The target was the flagellar basal body rod protein FlgB from Actinomycetota.

Target sequence: MNAIGDTTMRGLEYALDGMKARMDVHANNLTNANTPGFRSARVDFESNLKQALASRDKDLDRTPGPQVKNAMGLADAQGNTVSLETEMTELMKANLMQRTLVNAYNFKVGVLRAAITGR

Starting minibinder sequence: DDDDDDDDEDMEEYLELARKLVSASKAGDNDLIDYFQQRMGEVAKNMSDDKFLEALIAFMELMDAAD

This is the structural model for those sequences.
Amino acid sequence: MNAIGDTTMRGLEYALDGMKARMDVHANNLTNANTPGFRSARVDFESNLKQALASRDKDLDRTPGPQVKNAMGLADAQGNTVSLETEMTELMKANLMQRTLVNAYNFKVGVLRAAITGR
Amino acid sequence: DDDDDDDDEDMEEYLELARKLVSASKAGDNDLIDYFQQRMGEVAKNMSDDKFLEALIAFMELMDAAD
């Protein structure tokens, strides 16, 4: 394996890890939709990825992992900020994006393997 | 027909397919979802590494804004 395309593969891996973390957080919000005082969270990682790719080193190994933040939602009478519809929508969006990224990853890997194996 | 502009055209096509993917997802049309995902992968493999990573970030931002 040569290093050509290494940053692309690391960027894809970072994004896939971020989407997994995002899906996990939204699933947790959903399970706590009726928990008094629960405050929904979200995962942001796009700005970290942007920053890393703008740097000269493009060193994603040293880039901070996905960041968990409080979501900006209105609390209900119980102090809970979870919106069921929002959480289900965000889960579906994150799942769709992850599948799309996996597909793009496979296309990029397929091109590299064909060039290396010659078969 | 200008080879120098292929990455910018691929970026625009990738994002247009992403918008169609969002619409297909809202409609629950699994065949269109599969079709647009396949097309996005094909467009992405033709992009330079830097342009693809830029498109990836734009796609994530577009999905975050989608309802």
């Amino acid at each position: 394996m040569n290093a050509i395309g290494d940053t692309t593969m690391r960027g894809l891996e970072y994004a896939l890890d971020g989407m997994k973390a995002r899906m996990d957080v939204h699933a947790n919000n959903l399970t706590n939709a009726n928990t008094p005082g629960f405050r929904s969270a979200r995962v942001d990682f796009e700005s970290n990825l942007k920053q890393a790719l703008a740097s000269r080193d493009k060193d994603l190994d040293r880039t901070p992992g996905p960041q968990v933040k409080n979501a900006m939602g209105l609390a209900d009478a119980q102090g809970n900020t979870v919106s069921l519809e929002t959480e289900m929508t965000e889960l579906m969006k994150a799942n769709l994006m992850q599948r799309t990224l996996v597909n793009a990853y496979n296309f990029k890997v397929g091109v590299l393997r064909a060039a290396i194996t010659g078969r | 027909d200008d080879d120098d502009d292929d990455d910018d055209e691929d970026m625009e096509e990738y994002l247009e397919l992403a918008r169609k993917l969002v619409s297909a997802s809202k409609a629950g049309d699994n065949d269109l979802i599969d079709y647009f995902q396949q097309r996005m992968g094909e467009v992405a493999k033709n992009m330079s590494d830097d342009k693809f990573l830029e498109a990836l970030i734009a796609f994530m931002e577009l999905m975050d804004a989608a309802d």

All structures and binding outcomes described here were computed predictions, and none was measured in an experiment.

## Design 1: K45→E

Binder K45, in the second helix, lay against target F107 and V111. Reversing its charge was predicted to be tolerated, with little change in binding. E45 touched the same residues, although binder Q37 lost its hydrogen bond to the backbone of target L96. The contact probably relied on the carbon stem that lysine and glutamate share. The starting design remained the template, the best so far and the basis for further swaps.

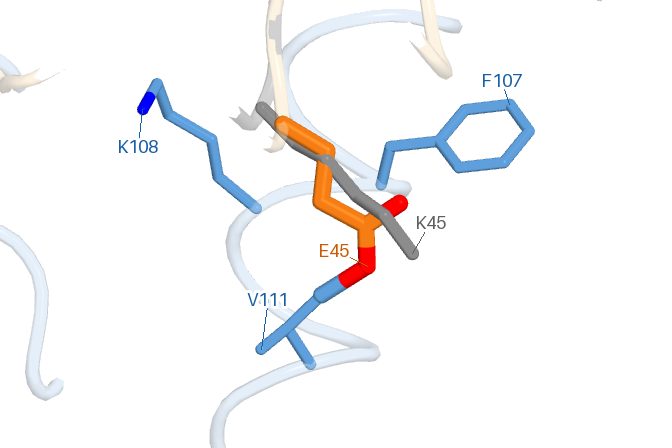
K45→E beside target F107, K108 and V111, with the old side chain gray, the new one orange and target residues blue. Dashes in these pictures mark polar contacts in a single prediction; some don't hold up in repeat predictions, and the text doesn't count them.

## Design 2: L56→D

Binder L56, in the third helix, rested on target L101. Replacing it with aspartate was predicted to strengthen binding, and this design became the template.

D56 still touched L101. Binder L21, F52 and L53 gained contacts with target T100, Y105 and L12, respectively, while the salt bridges to target R99 and K58 and binder Q37's bond to the target backbone disappeared. Aspartate is an unlikely partner for leucine, so the local chemistry did not explain the gain. A small resettling of the helices may have been responsible.

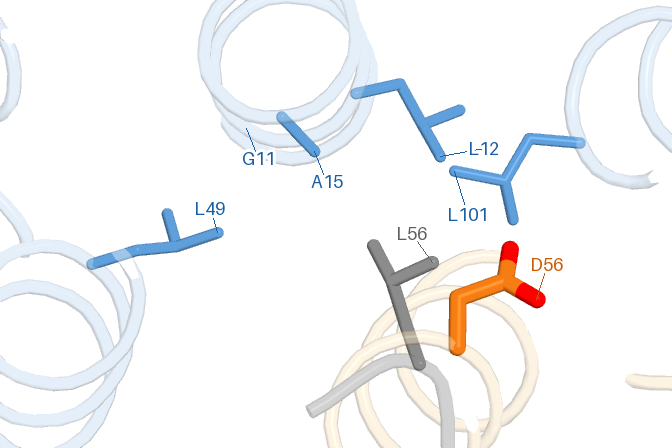
L56→D among target G11, L12, A15, L49 and L101.

## Design 3: D64→E

Near the end of the third helix, binder D64 sat close to the like charge of target E90. Lengthening it to glutamate was predicted to be harmless but no help, so the template stood. E64 lay near target E46 instead, and binder L53 lost touch with target L12. The swap seemed to trade one acidic neighbor for another.

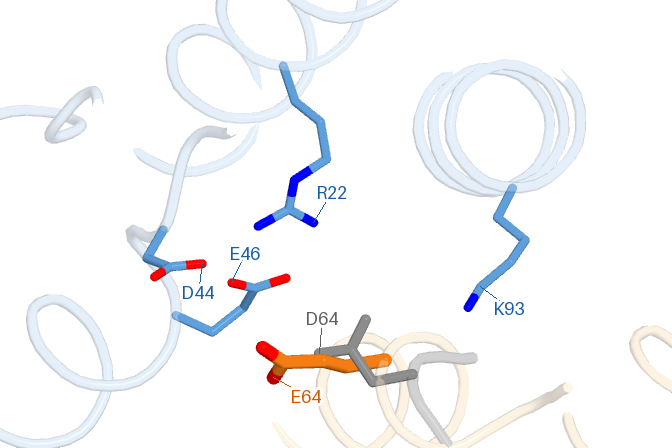
D64→E with target R22, D44, E46 and K93.

## Design 4: M40→A and F59→L

Binder M40 leaned on target T100, and binder F59 covered target M97 and T100. With both made smaller, the modelled interaction got weaker, and the swaps were dropped.

A40 made no lasting contact, and L59 only grazed target M97, T100 and L101. New contacts with target A104 and L101 formed elsewhere, but binder A44 lost its backbone hydrogen bond to target K108. Thinner coverage around T100 was a likely cause, though it could not be assigned to either swap alone.

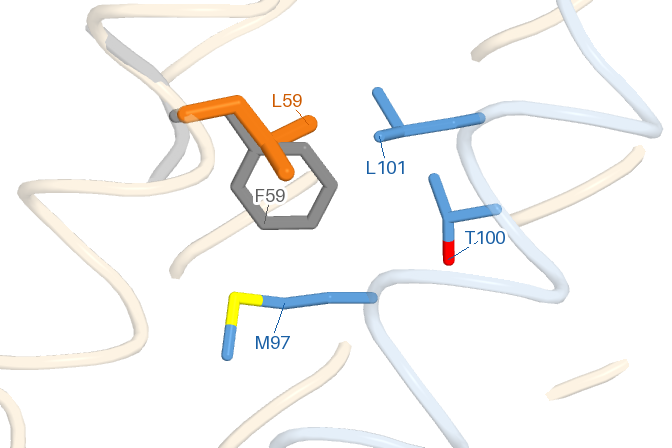
F59→L facing target M97, T100 and L101.

## Design 5: Q38→D and G41→N

In the template's second helix, Q38 touched target I116, while G41 scarcely reached target A104 and F107. This pair of swaps was predicted to impair binding and was not kept. D38 had no stable partner, and N41 only brushed target N103. Binder Q37 also lost a backbone hydrogen bond to N103, and binder F52 left target Y105. The short polar residues apparently gave up packing without supplying a replacement.

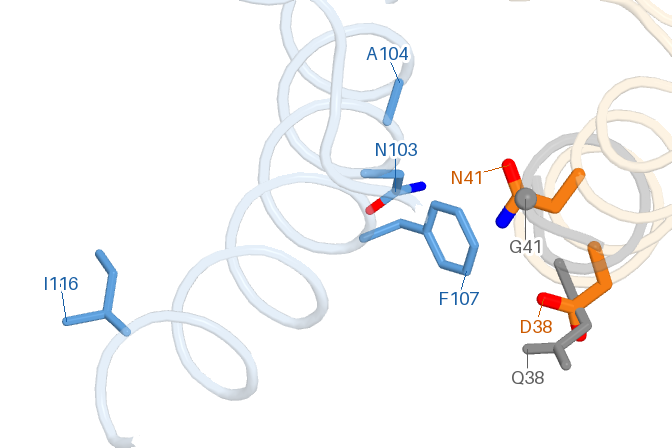
G41→N and Q38→D near target N103, A104, F107 and I116.

## Design 6: D34→N, G41→L, M63→L and A66→V

Binder D34 and A66 had no persistent target contacts, and G41 hardly touched A104 and F107 of the target. Binder M63 lay against target K93 and M97, with a backbone hydrogen bond to K93. Together the swaps were predicted to be advantageous, and all four entered the template.

N34 hydrogen-bonded to target R99, L41 settled against target N103, and L63 preserved the methionine's contacts. In the binder's tail, V66 lay along target K93 and formed a backbone hydrogen bond to it. Binder S25 and F52 reached target L96 and F107, respectively, and binder Q37 regained its bond to the L96 backbone, although some contacts with target T100 and N103 lapsed. Putting idle positions to use plausibly helped, but no swap was tested alone.

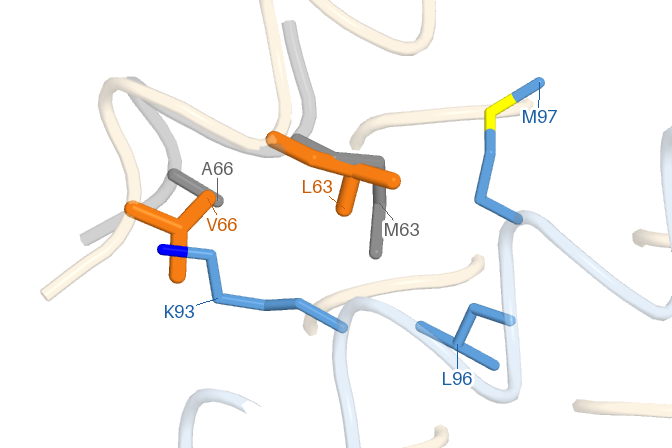
M63→L and A66→V alongside target K93, L96 and M97.

## Design 7: K45→Y

Binder K45 still rested on target F107. A tyrosine there was predicted to weaken binding, leaving the template unchanged. Y45 also touched F107, but binder Q37 lost its hydrogen bonds to target T100 and the L96 backbone. Unlike slender lysine or glutamate, the rigid ring may have nudged the second helix out of position.

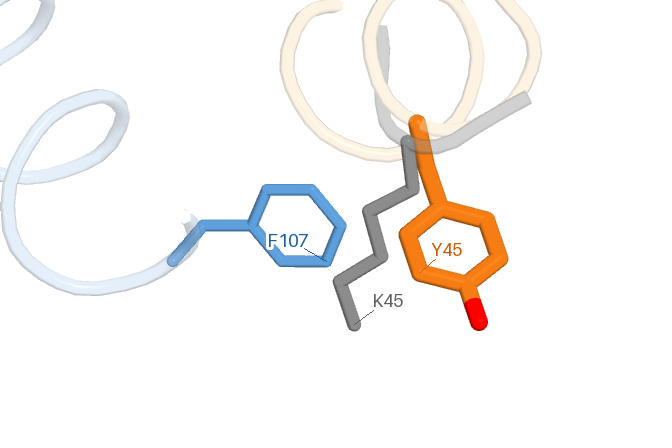
K45→Y next to target F107.

## Design 8: Q37→K, M40→D, L41→Y and I57→Q

Binder Q37 hydrogen-bonded to target L96 and T100, and binder L41 touched target N103. Binder M40 only skimmed target T100, as binder I57 did target L49 and L53. The combination was predicted to be severely damaging and was discarded.

No reliable bound arrangement emerged, so new contacts could not be read. Adding charges and a bulky ring to the second helix may have spoiled its fit or the binder's own fold, but the responsible swap was unknown.

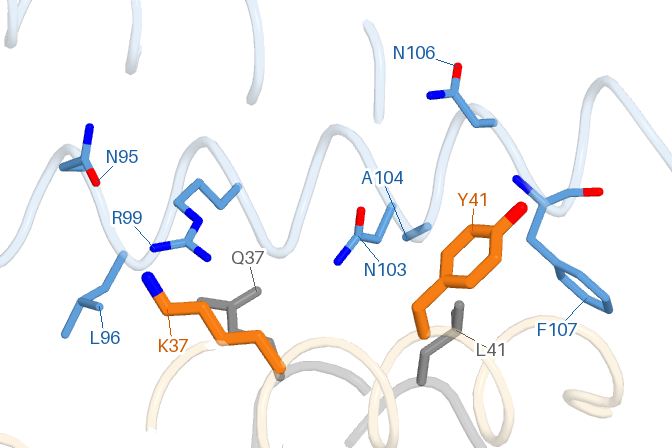
Q37→K and L41→Y, laid onto the template's pose, with target N95, L96, R99, N103, A104, N106 and F107.

## Design 9: L41→R and L63→Q

Binder L41 met target N103, while binder L63 nestled against target K93 and M97 and bonded to K93 through its backbone. Making both polar was predicted to weaken binding greatly, and the template was retained. The complex could not be modelled with confidence. One possible reason was the simultaneous loss of nonpolar surface from two helices.

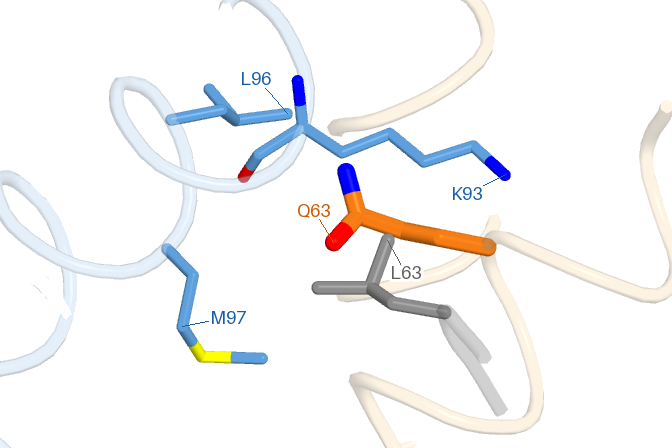
L63→Q with target K93, L96 and M97.

## Design 10: F59→N and D64→W

Binder F59 spanned target M97 and T100, whereas binder D64 made only glancing contact with target K93. After these swaps the modelled interaction got much weaker, so neither was carried forward.

W64 spread across target M19, R22, K93, A94 and M97 and hydrogen-bonded to E90. N59, however, kept only target M97, and binder V66 no longer lay against K93. As in design 4, shrinking F59 accompanied a loss, suggesting that its ring mattered, although the tryptophan could also have displaced the tail. A broad new contact did not guarantee a better prediction.

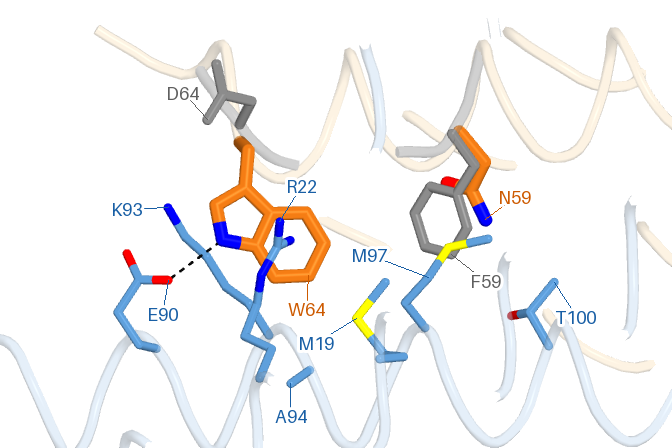
D64→W and F59→N among target M19, R22, E90, K93, A94, M97 and T100.

## Design 11: L21→I and Q37→L

Binder L21, in the first helix, touched target L96, and binder Q37 hydrogen-bonded to target T100 and the L96 backbone. These swaps were predicted to be tolerated without any clear gain, and the template stayed. I21 kept the L96 contact, while L37 lay against target R99 and T100. Nonpolar packing apparently could stand in for the glutamine's hydrogen bonds.

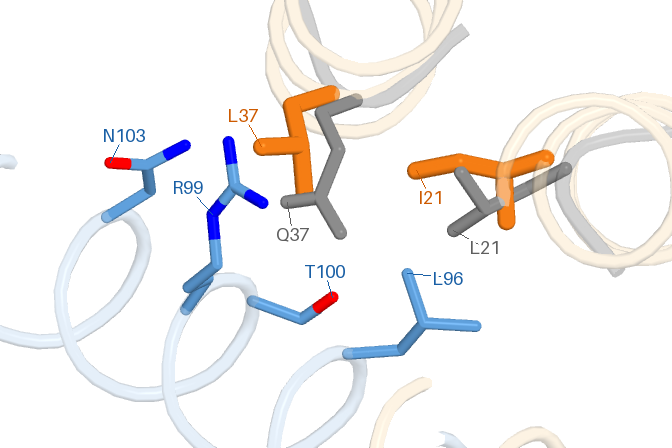
Q37→L and L21→I beside target L96, R99, T100 and N103.

## Design 12: L41→A and D50→A

Binder L41 sat against target N103, and binder D50 was at the fringe of target T8. Trimming both to alanine was predicted to be harmful, and they were left as before.

A41 touched target A104 and F107 instead, and A50 remained peripheral. Binder Q37, M40 and E42 gained contacts, but Q37 lost its bond to the target L96 backbone and binder F52 left F107. This partly reversed the rearrangement in design 6, hinting that leucine held the helix in a better position, though D50→A may have contributed.

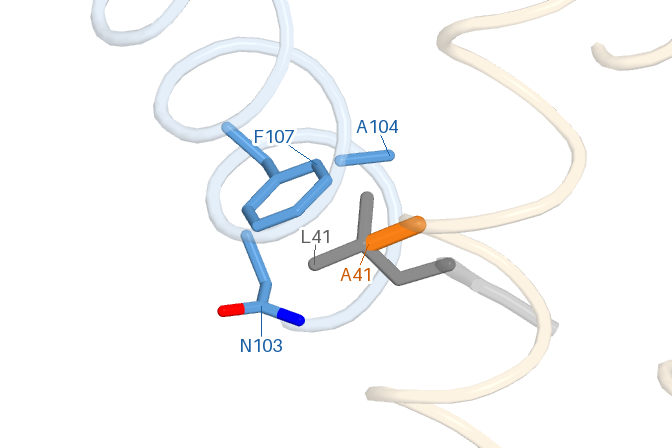
L41→A near target N103, A104 and F107.

## Design 13: E61→D and D64→N

Binder E61 lay along target K50 and formed a salt bridge with it, while binder D64 barely reached target K93. The two swaps were predicted to improve binding, and this design became the template.

D61 kept the salt bridge, and N64 hydrogen-bonded to target E46. An amide can donate a hydrogen bond to a carboxylate, where aspartate or glutamate would be repelled. Removing the charge near target E46 and E90 was therefore a plausible explanation, although its effect was not separated from that of E61→D.

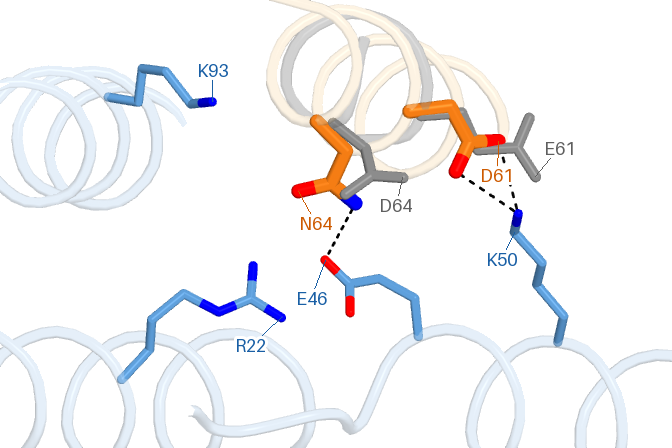
D64→N and E61→D with target R22, E46, K50 and K93.

## Design 14: L21→F, K26→M, D49→N and D61→E

In the binder's first helix, L21 touched target L96 and K26 grazed target M92. In its third, D49 formed a salt bridge with target K108 and a backbone hydrogen bond to target T8, and D61 paired with target K50. This set was predicted to impair binding sharply and was set aside.

F21 and M26 rested on L96 and M92, respectively, and E61 kept the K50 bridge. N49 touched T8 but offered K108 only a hydrogen bond. Binder S25 left M92, and binder N34 and Q37 lost their bonds to target R99 and L96. The missing salt bridge or crowding by the first helix could have been to blame.

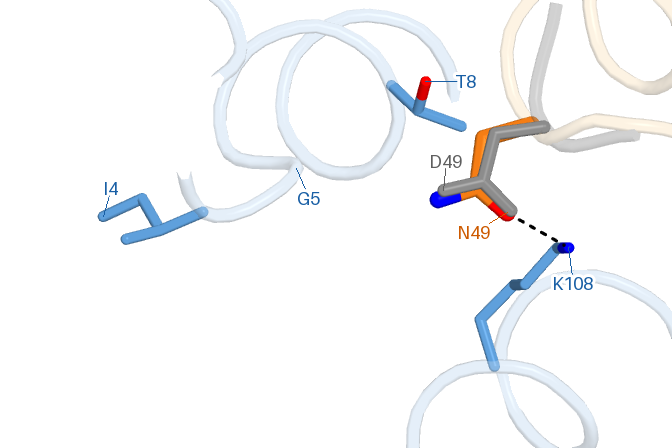
D49→N beside target I4, G5, T8 and K108.

## Design 15: Q37→H

Binder Q37 lay against target R99 and hydrogen-bonded to target T100 and the L96 backbone. Histidine was predicted to be harmless, with binding about level, and was not adopted. H37 preserved those interactions and added packing against L96 and T100, probably because its ring can hydrogen-bond much as an amide does. Binder N64 lost its bond to target E46, suggesting that this bond was not indispensable.

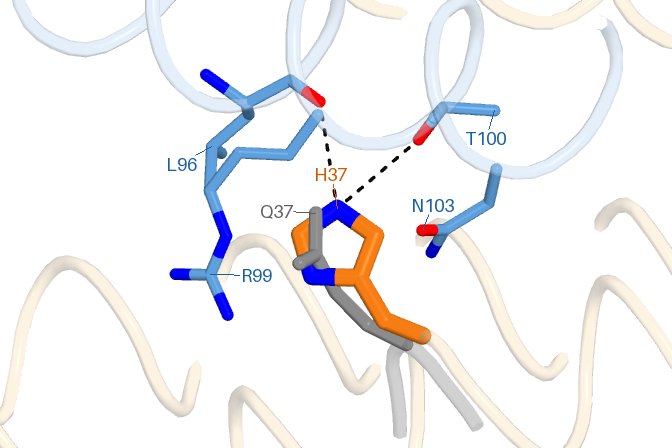
Q37→H against target L96, R99, T100 and N103.

## Design 16: M40→L and K45→N

Binder M40 lightly touched target T100, and binder K45 leaned on target F107. The modelled interaction became far weaker with these swaps, and the template stood. L40 and N45 kept essentially the same contacts, and binder D56 gained target M97, so the contacts did not explain the drop. Asparagine's poor helix-forming tendency or altered packing within the binder may have mattered.

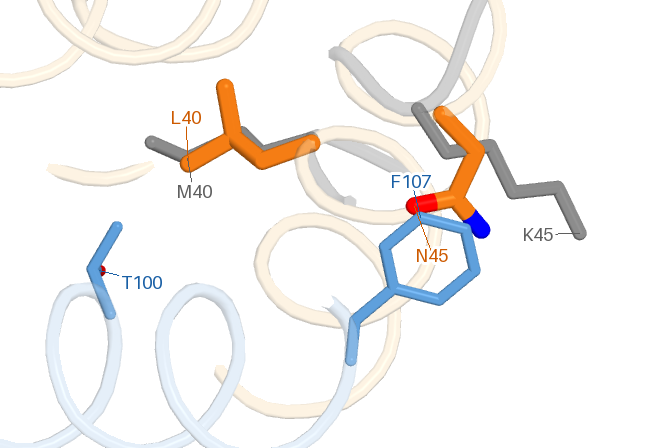
K45→N and M40→L with target T100 and F107.

## Design 17: Y14→Q, L53→I, D61→W and N64→S

Binder Y14 just reached target T100, and binder L53 fitted among target T8, G11, L12 and L53. Binder D61 paired with target K50, and binder N64 with target E46. The swaps were predicted to be highly damaging and were not kept.

The predicted binding position was too uncertain to show contacts. The design removed the K50 salt bridge and put a β-branched residue in a close-fitting site, but neither could be singled out.

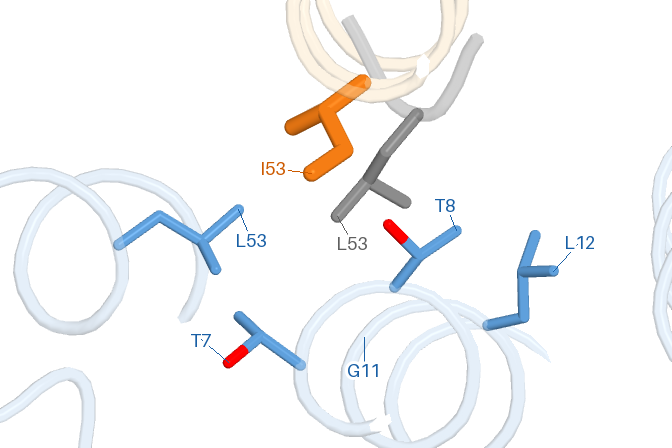
L53→I, laid onto the template's pose, among target T7, T8, G11, L12 and L53.

## What the predictions favored

Design 13 was the best overall, carrying D34→N, G41→L, L56→D, E61→D, M63→L, D64→N and A66→V. Its interface was modelled with confidence, and it was predicted to bind far better than the starting design.

Final sequence: DDDDDDDDEDMEEYLELARKLVSASKAGDNDLINYFQQRMLEVAKNMSDDKFLEADIAFMDLLNAVD

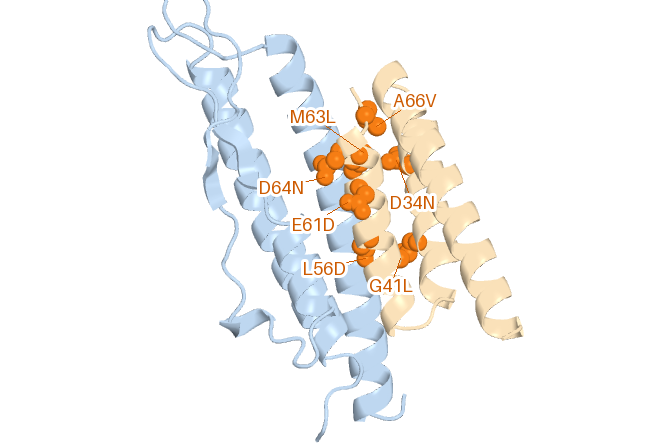
The final complex, with the target pale blue, the binder pale orange and side chains that differ from the start as orange spheres.

The predictions favored a largely nonpolar third helix, with binder F52, L53, I57, F59, M60 and L63 covering target T8, L12, F45, L49 and the stretch from K93 to K108. The exception was binder position 56, where aspartate beat leucine in the only gain traced to a single swap. At the edges, the favored binder had D49 and D61 facing target K108 and K50, a neutral amide at 64 near target E46, and V66 against target K93.

Along the binder's other helices, the predictions favored leucine or isoleucine at 21 against target L96, asparagine at 34 for target R99, and leucine at 41 against target N103. Binder position 37 accepted glutamine, histidine or leucine, and 45 accepted a long, flexible side chain of either charge over target F107.

The clearest thing to avoid was tyrosine at binder position 45. Shrinking F59, replacing M40 or L41, making L63 polar and removing the acids at 49 or 61 also accompanied weaker predicted binding, but only in combination with other swaps, so those cautions were less certain.